How do you grip a small protein at a spot where helices give way to loops, and where a few greasy side chains sit among polar groups and bare backbone? A binder has to cover the nonpolar parts without stranding the polar ones away from water. That is the problem posed by this site on acyl carrier protein from Rhizobium radiobacter, and the binder here is a 120-residue nanobody.

The target sequence is: MNTPDINGAIQNILVEHLYVECKPEDIGLSDSLRADLGVDSLGFVELKEQVEKTFGIVIPDSDFTPDNFATVETVAKLVTKKLGEN

The starting nanobody is: QVQLQESGGGLVQPGGSLRLSCAASGLTFDVIAMSWYRQAPGKERELVATTFVKIDLPQYADSVKGRFTISRDNAKNTVSLQMNSLKPEDTAVYYCNLRGESGGRIEQYWGQGTQVTVSS

All structures and changes in binding described here are predictions from a computational model, not experimental observations. Residues are numbered sequentially along each chain, not by an antibody scheme. Each round makes replacements in the current lead, the best nanobody so far, mostly in or near its binding loops, CDR1, CDR2 and CDR3.

Round 1 changes phenylalanine 52 to glutamate in CDR2 and glutamate 101 to tryptophan in CDR3. The phenylalanine rests against the target's Phe55 and Leu83, while the glutamate only grazes target Lys53. Predicted affinity decreases sharply, and the model finds no convincing way to dock the variant. Putting a charge against two hydrophobic side chains is a likely cost, though the tryptophan may contribute.

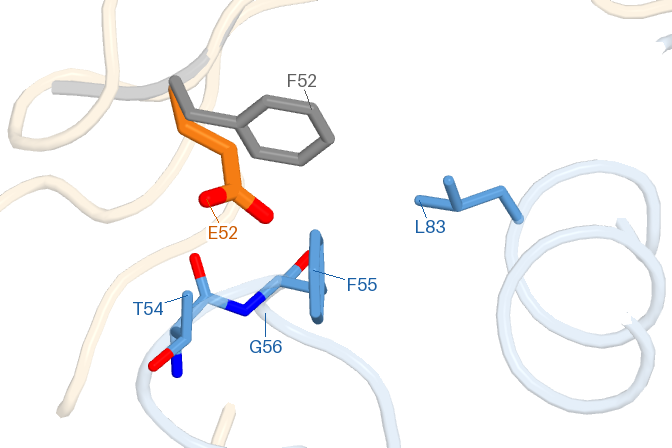
Phenylalanine 52 to glutamate, overlaid on the earlier pose, with the old side chain gray, the new one orange, and target residues including Phe55 and Leu83 blue. In every panel, a dashed line is a polar contact in that particular model; some don't hold up in repeat predictions, and the text doesn't count them.

Round 2 pairs isoleucine 55 to valine with glutamate 101 to arginine. The isoleucine, in CDR2, touches target Phe55, and the glutamate lies at the edge of target Lys53. The calculation strongly disfavors the pair and yields no reliable complex. Reversing a charge beside a lysine could introduce repulsion, but this round alone cannot separate that from the shorter side chain at 55.

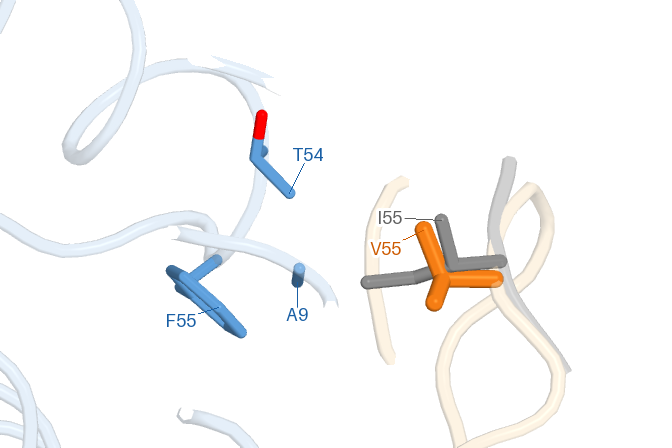
Isoleucine 55 to valine, near target Ala9, Thr54 and Phe55.

Round 3 tries isoleucine 55 to threonine and isoleucine 106 to arginine. The first isoleucine meets target Phe55, and the second, in CDR3, covers target Gly56 and Val58. The combination is predicted to be highly deleterious, with no clear binding mode. Both replacements put polar groups where there was only hydrocarbon, which probably suits these surfaces poorly.

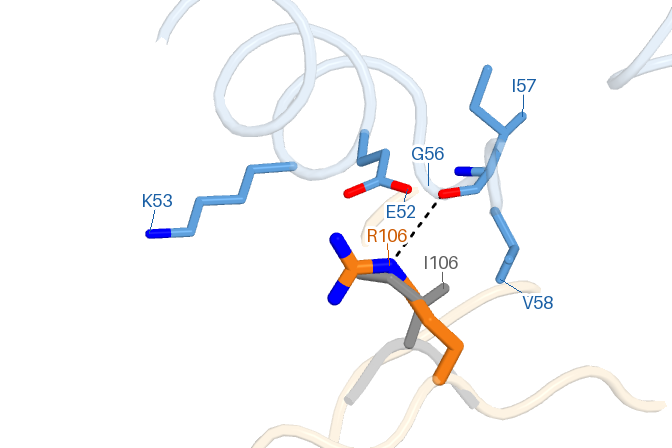
Isoleucine 106 to arginine, beside target Glu52, Gly56 and Val58.

Round 4 changes isoleucine 32 to proline, leucine 57 to isoleucine and isoleucine 106 to phenylalanine. On the target, the original residues contact Phe55 and Gly56, Asp5, and Gly56 and Val58, respectively. Predicted affinity falls steeply, and the nanobody's placement becomes uncertain. All three remain nonpolar, so shape may be the trouble, or proline's constraint on the CDR1 backbone.

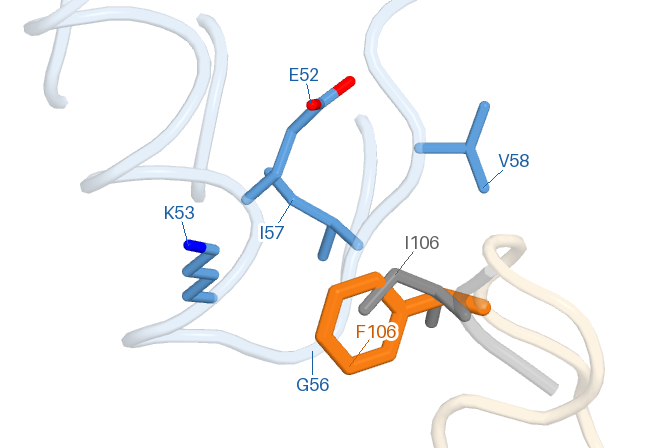
Isoleucine 106 to phenylalanine, with target Gly56, Ile57 and Val58.

Round 5 makes two CDR2 replacements, phenylalanine 52 to tyrosine and leucine 57 to phenylalanine. The old ring spans target Phe55 and Leu83, and the leucine leans on target Asp5. This variant is disfavored by the calculation. Its Phe57 reaches target Pro4 as well as Asp5, while its Tyr52 keeps target Phe55 but loses Leu83. The added hydroxyl may fit the hydrophobic patch poorly, or the bulkier residue 57 may shift the loop.

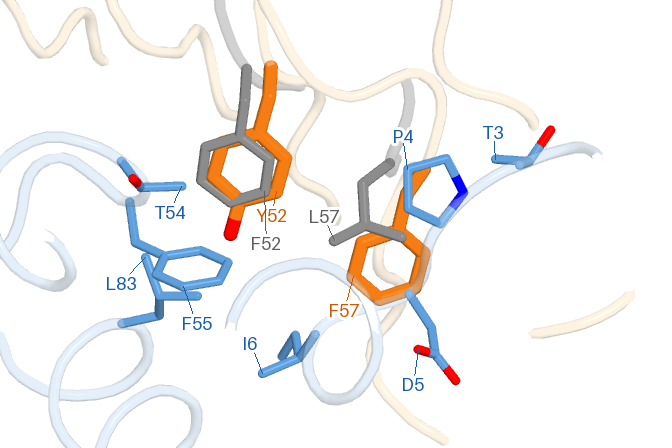
Leucine 57 to phenylalanine and phenylalanine 52 to tyrosine, with target Pro4, Asp5, Phe55 and Leu83.

Round 6 combines phenylalanine 52 to isoleucine, isoleucine 55 to leucine and isoleucine 106 to leucine. Between them, the outgoing residues cover the target's Phe55, Leu83, Gly56 and Val58. A large decrease in predicted affinity follows, without a trustworthy bound structure. Hydrophobicity alone seems insufficient, since a flat ring and differently branched chains fill space differently.

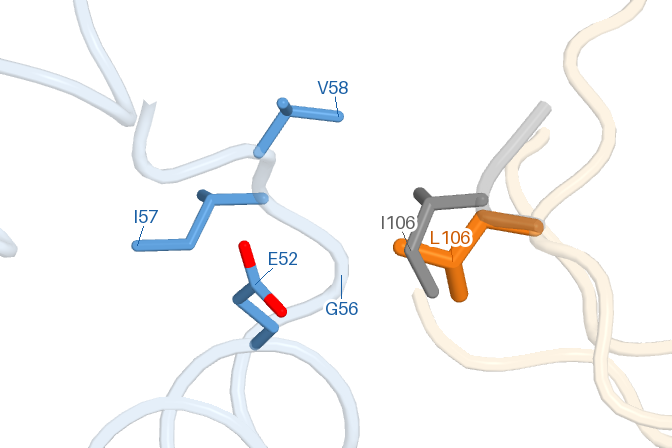
Isoleucine 106 to leucine, near target Glu52, Gly56 and Val58.

Round 7 turns arginine 99 to tryptophan and isoleucine 106 to tyrosine. Both CDR3 residues lie against target Gly56, where the arginine also makes a backbone hydrogen bond, and the isoleucine extends to target Val58. The pair is heavily disfavored, and the model cannot settle on a complex. Glycine allows a close approach to the backbone, which two large rings could obstruct.

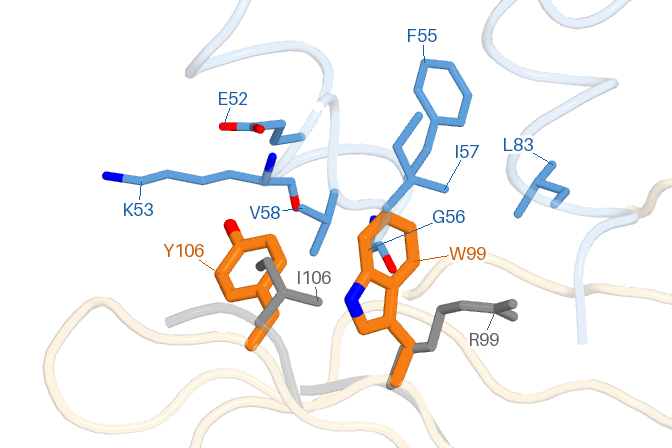
Isoleucine 106 to tyrosine and arginine 99 to tryptophan, overlaid on the earlier pose near target Phe55, Gly56 and Val58.

Round 8 changes isoleucine 32 to aspartate and arginine 99 to serine. The isoleucine sits on target Phe55 and Gly56, and the arginine bonds to that glycine's backbone. The predicted effect is severely deleterious, leaving no dependable contacts to inspect. Aspartate is costly to bury, and serine is probably too short to stand in for arginine.

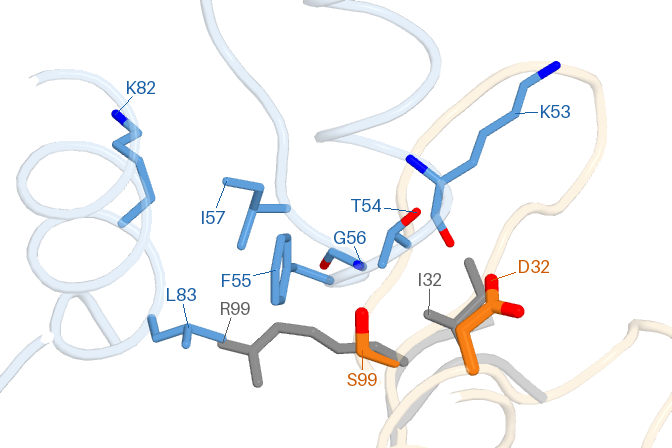
Arginine 99 to serine and isoleucine 32 to aspartate, superimposed on the earlier pose by target Lys53, Phe55 and Gly56.

Round 9 brings together isoleucine 55 to valine and glutamine 108 to alanine. The isoleucine contacts target Phe55, while the CDR3 glutamine just brushes target Asn86. Predicted affinity increases, and this variant replaces the starting design as the current lead. Binder Val55 now meets target Thr54, Ala108 has no lasting contact, and binder Tyr60 gains a backbone-to-backbone hydrogen bond with target Met1. The smaller side chains may let the nanobody settle differently. Since the same valine appears in round 2, suspicion there shifts toward the arginine at 101.

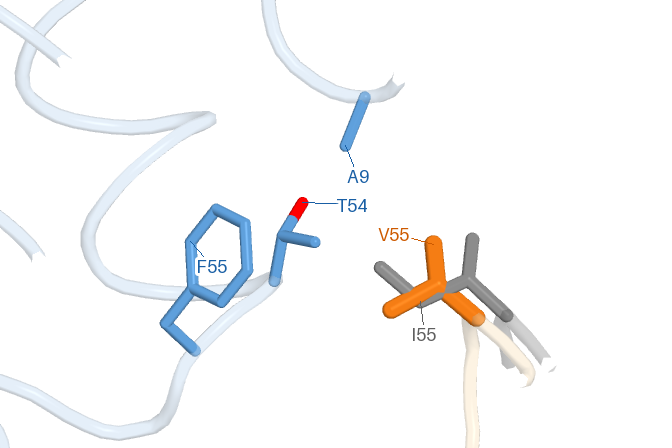
Isoleucine 55 to valine, alongside target Ala9, Thr54 and Phe55.

Round 10 tests alanine 33 to lysine and arginine 99 to tyrosine. In the current lead, the CDR1 alanine skims target Phe55 and the arginine rests on target Gly56. The calculation disfavors this by a wide margin and gives no credible docking. A long, charged lysine may not fit where a methyl group did, and losing the arginine could also matter.

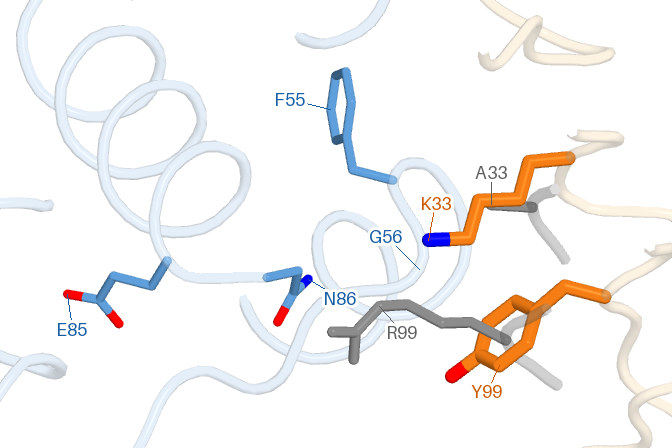
Arginine 99 to tyrosine and alanine 33 to lysine, with target Phe55, Gly56 and Asn86.

Round 11 takes isoleucine 32 to valine and isoleucine 106 to phenylalanine. The former now touches target Lys53 and Gly56, and the latter target Glu52, Gly56 and Val58. Predicted affinity decreases greatly, and the bound arrangement is unresolved. Shrinking one neighbor of the glycine while enlarging another plausibly spoils the fit.

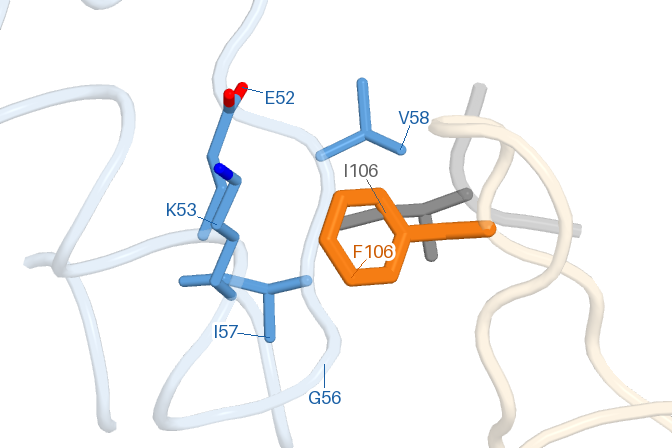
Isoleucine 106 to phenylalanine, beside target Glu52, Gly56 and Val58.

Round 12 changes arginine 99 to glutamate and isoleucine 106 to leucine, both at positions that contact target Gly56. This is predicted to be very deleterious, and no well-defined complex emerges. Glutamate cannot donate hydrogen bonds to a backbone carbonyl as arginine can, and leucine moves a branch point, so either could be responsible.

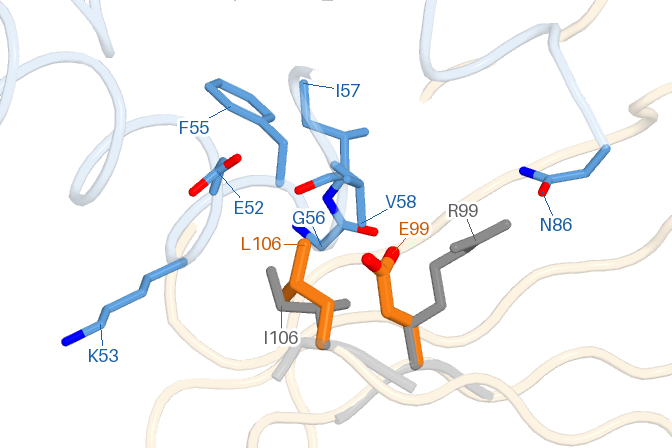
Arginine 99 to glutamate and isoleucine 106 to leucine, overlaid on the earlier pose with target Glu52, Gly56 and Val58.

Round 13 couples isoleucine 32 to leucine with arginine 99 to valine. Both old side chains meet target Gly56, and the isoleucine also meets target Lys53. Computed affinity drops substantially, with the nanobody left in no definite position. Valine has neither arginine's reach nor its polar tip, a possible explanation that this pair alone cannot confirm.

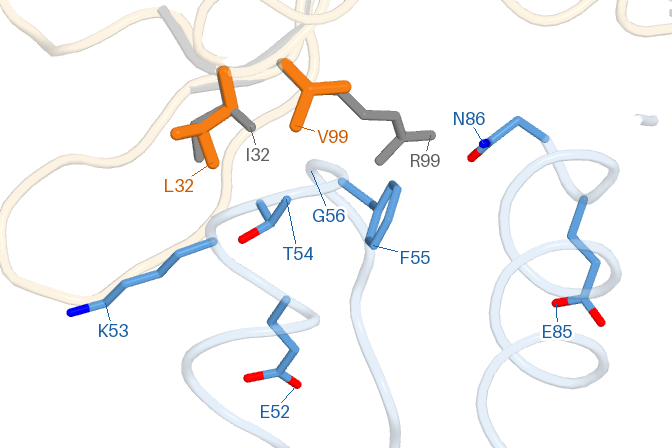
Isoleucine 32 to leucine and arginine 99 to valine, placed on the earlier pose near target Lys53, Phe55 and Gly56.

Round 14 introduces alanine 33 to glutamine and arginine 99 to serine, replacing a faint contact with target Phe55 and a firmer one with target Gly56. The variant is strongly disfavored by the calculation, which cannot place it reliably. Crowding at 33 and a gap at 99 are both plausible causes.

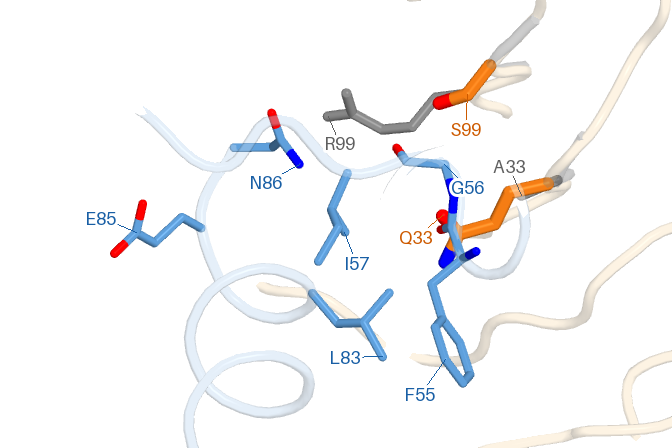
Arginine 99 to serine and alanine 33 to glutamine, overlaid on the earlier pose by target Phe55, Gly56 and Leu83.

Round 15 changes phenylalanine 29 to glycine, alanine 33 to serine and valine 55 to threonine. The phenylalanine has no regular target contact, the alanine grazes target Phe55, and the valine touches target Thr54. Predicted affinity decreases markedly, and no binding mode stands out. Glycine may loosen CDR1, while the new hydroxyls may be costly to take out of water.

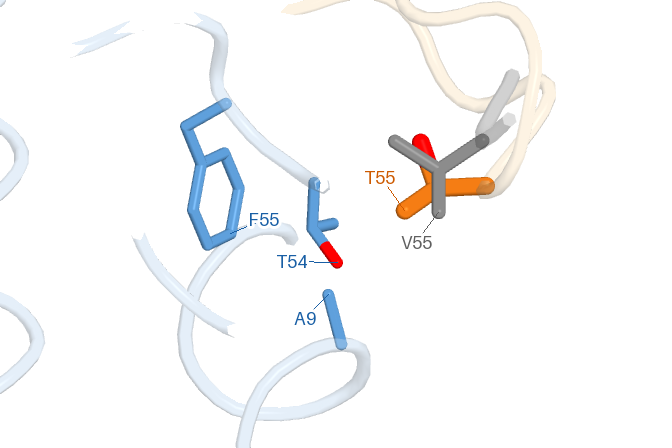
Valine 55 to threonine, near target Ala9, Thr54 and Phe55.

Round 16 pairs isoleucine 32 to leucine with proline 58 to threonine. The isoleucine lies on target Lys53 and Gly56, while the CDR2 proline makes no consistent contact. The pair is predicted to be highly beneficial, and both replacements enter the current lead.

Binder Leu32 keeps the same partners, and Thr58 still does not engage the target. Next door, however, binder Leu57 gains target Pro4 and Ile6, while binder Leu47, Gln59 and Tyr60 let go of target Met1. Removing the proline may free CDR2 to sit more snugly, though neither replacement is tested alone. Leucine's presence here also suggests that valine 99 is the main problem in round 13.

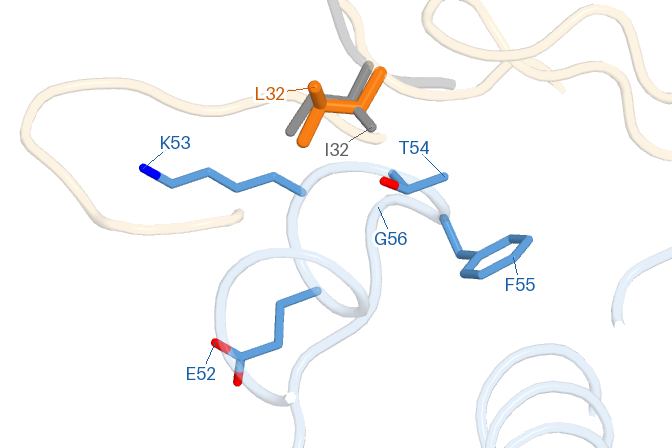
Isoleucine 32 to leucine, with target Lys53, Phe55 and Gly56.

Round 17 tries leucine 57 to threonine and arginine 99 to tyrosine. The leucine now spans target Pro4, Asp5 and Ile6, and the arginine again hydrogen-bonds to the backbone of target Gly56. There is a large loss of predicted affinity and no convincing complex. The pair probably weakens two separate parts of the interface at once.

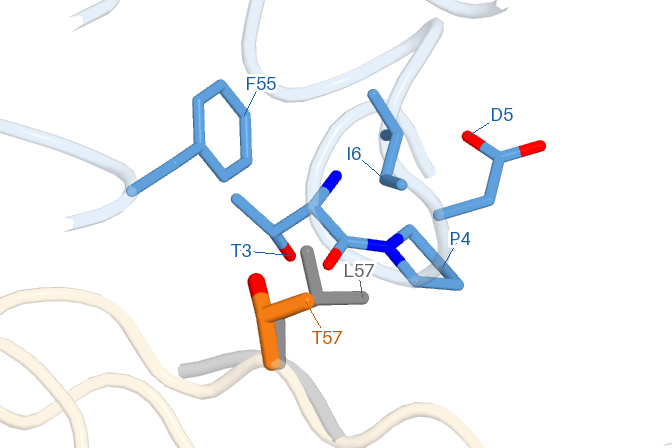
Leucine 57 to threonine, superimposed on the earlier pose beside target Pro4, Asp5 and Ile6.

Round 18 changes phenylalanine 29 to leucine and aspartate 30 to glutamate in CDR1, plus glutamate 107 to asparagine in CDR3. None of these holds a steady contact with the target. The calculation favors the trio, and all three are carried forward. The new residues make no steady contacts either, but binder Lys54 now touches target Thr54. An indirect effect on loop shape or charge is possible, though the contacts do not reveal the cause.

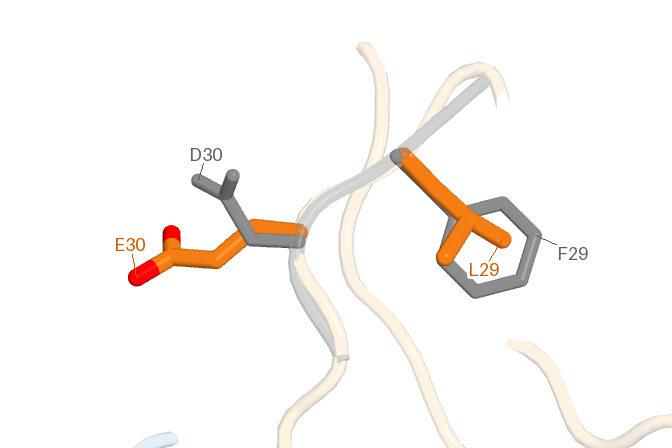
Phenylalanine 29 to leucine and aspartate 30 to glutamate, with no target residue near enough to draw.

Round 19 returns leucine 32 to isoleucine and changes glutamine 59 to phenylalanine in CDR2. The leucine contacts target Lys53 and Gly56, and the glutamine target Ile6. Predicted affinity decreases, so the current lead stands. Binder Ile32 adds target Phe55 and binder Phe59 adds target Thr80, but the contact between binder Lys54 and target Thr54 disappears. The extra contacts may come at the price of a poorer overall fit.

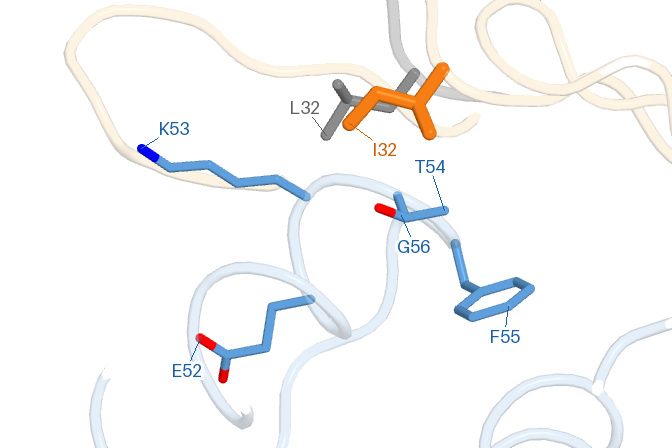
Leucine 32 to isoleucine, beside target Lys53, Thr54, Phe55 and Gly56.

The best design overall is the one from round 18, with a confidently modelled interface and predicted affinity far above the start. It carries phenylalanine 29 to leucine, aspartate 30 to glutamate, isoleucine 32 to leucine, isoleucine 55 to valine, proline 58 to threonine, glutamate 107 to asparagine and glutamine 108 to alanine.

Its sequence is: QVQLQESGGGLVQPGGSLRLSCAASGLTLEVLAMSWYRQAPGKERELVATTFVKVDLTQYADSVKGRFTISRDNAKNTVSLQMNSLKPEDTAVYYCNLRGESGGRINAYWGQGTQVTVSS

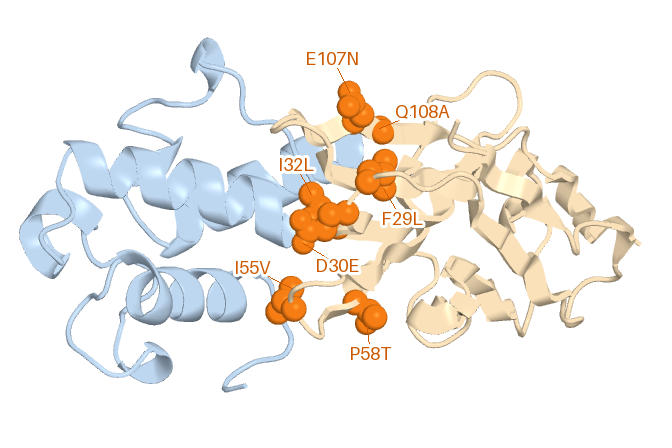
The final complex, with the target pale blue, the binder pale orange, and side chains that differ from the start as orange spheres.

What the predictions favor at this site is closely fitted packing around the target's Phe55 and Gly56. The binder's Phe52 supplies a plain aromatic ring against target Phe55 and Leu83. Its Leu32, Arg99 and Ile106 surround the glycine with two medium aliphatic side chains and one long hydrogen-bond donor. In CDR2, a small nonpolar Val55 meets target Thr54, while binder Leu57 and Gln59 cover the area around target Ile6. The framework completes the interface, with binder Tyr37 and Arg45 hydrogen-bonding to the backbones of target Leu83 and Asn86, respectively, and binder Trp110 resting on that asparagine.

The calculations argue against charges on the hydrophobic patch, larger or more polar residues at binder position 33, and threonine at 55. Every variant that replaces the binder's Phe52, Leu57, Arg99, Glu101 or Ile106 is disfavored, even with conservative choices, although these replacements always come with others and individual blame remains an inference. The predicted gains come from keeping those residues while making modest aliphatic adjustments at 32 and 55 and changing loop positions that touch the target little or not at all.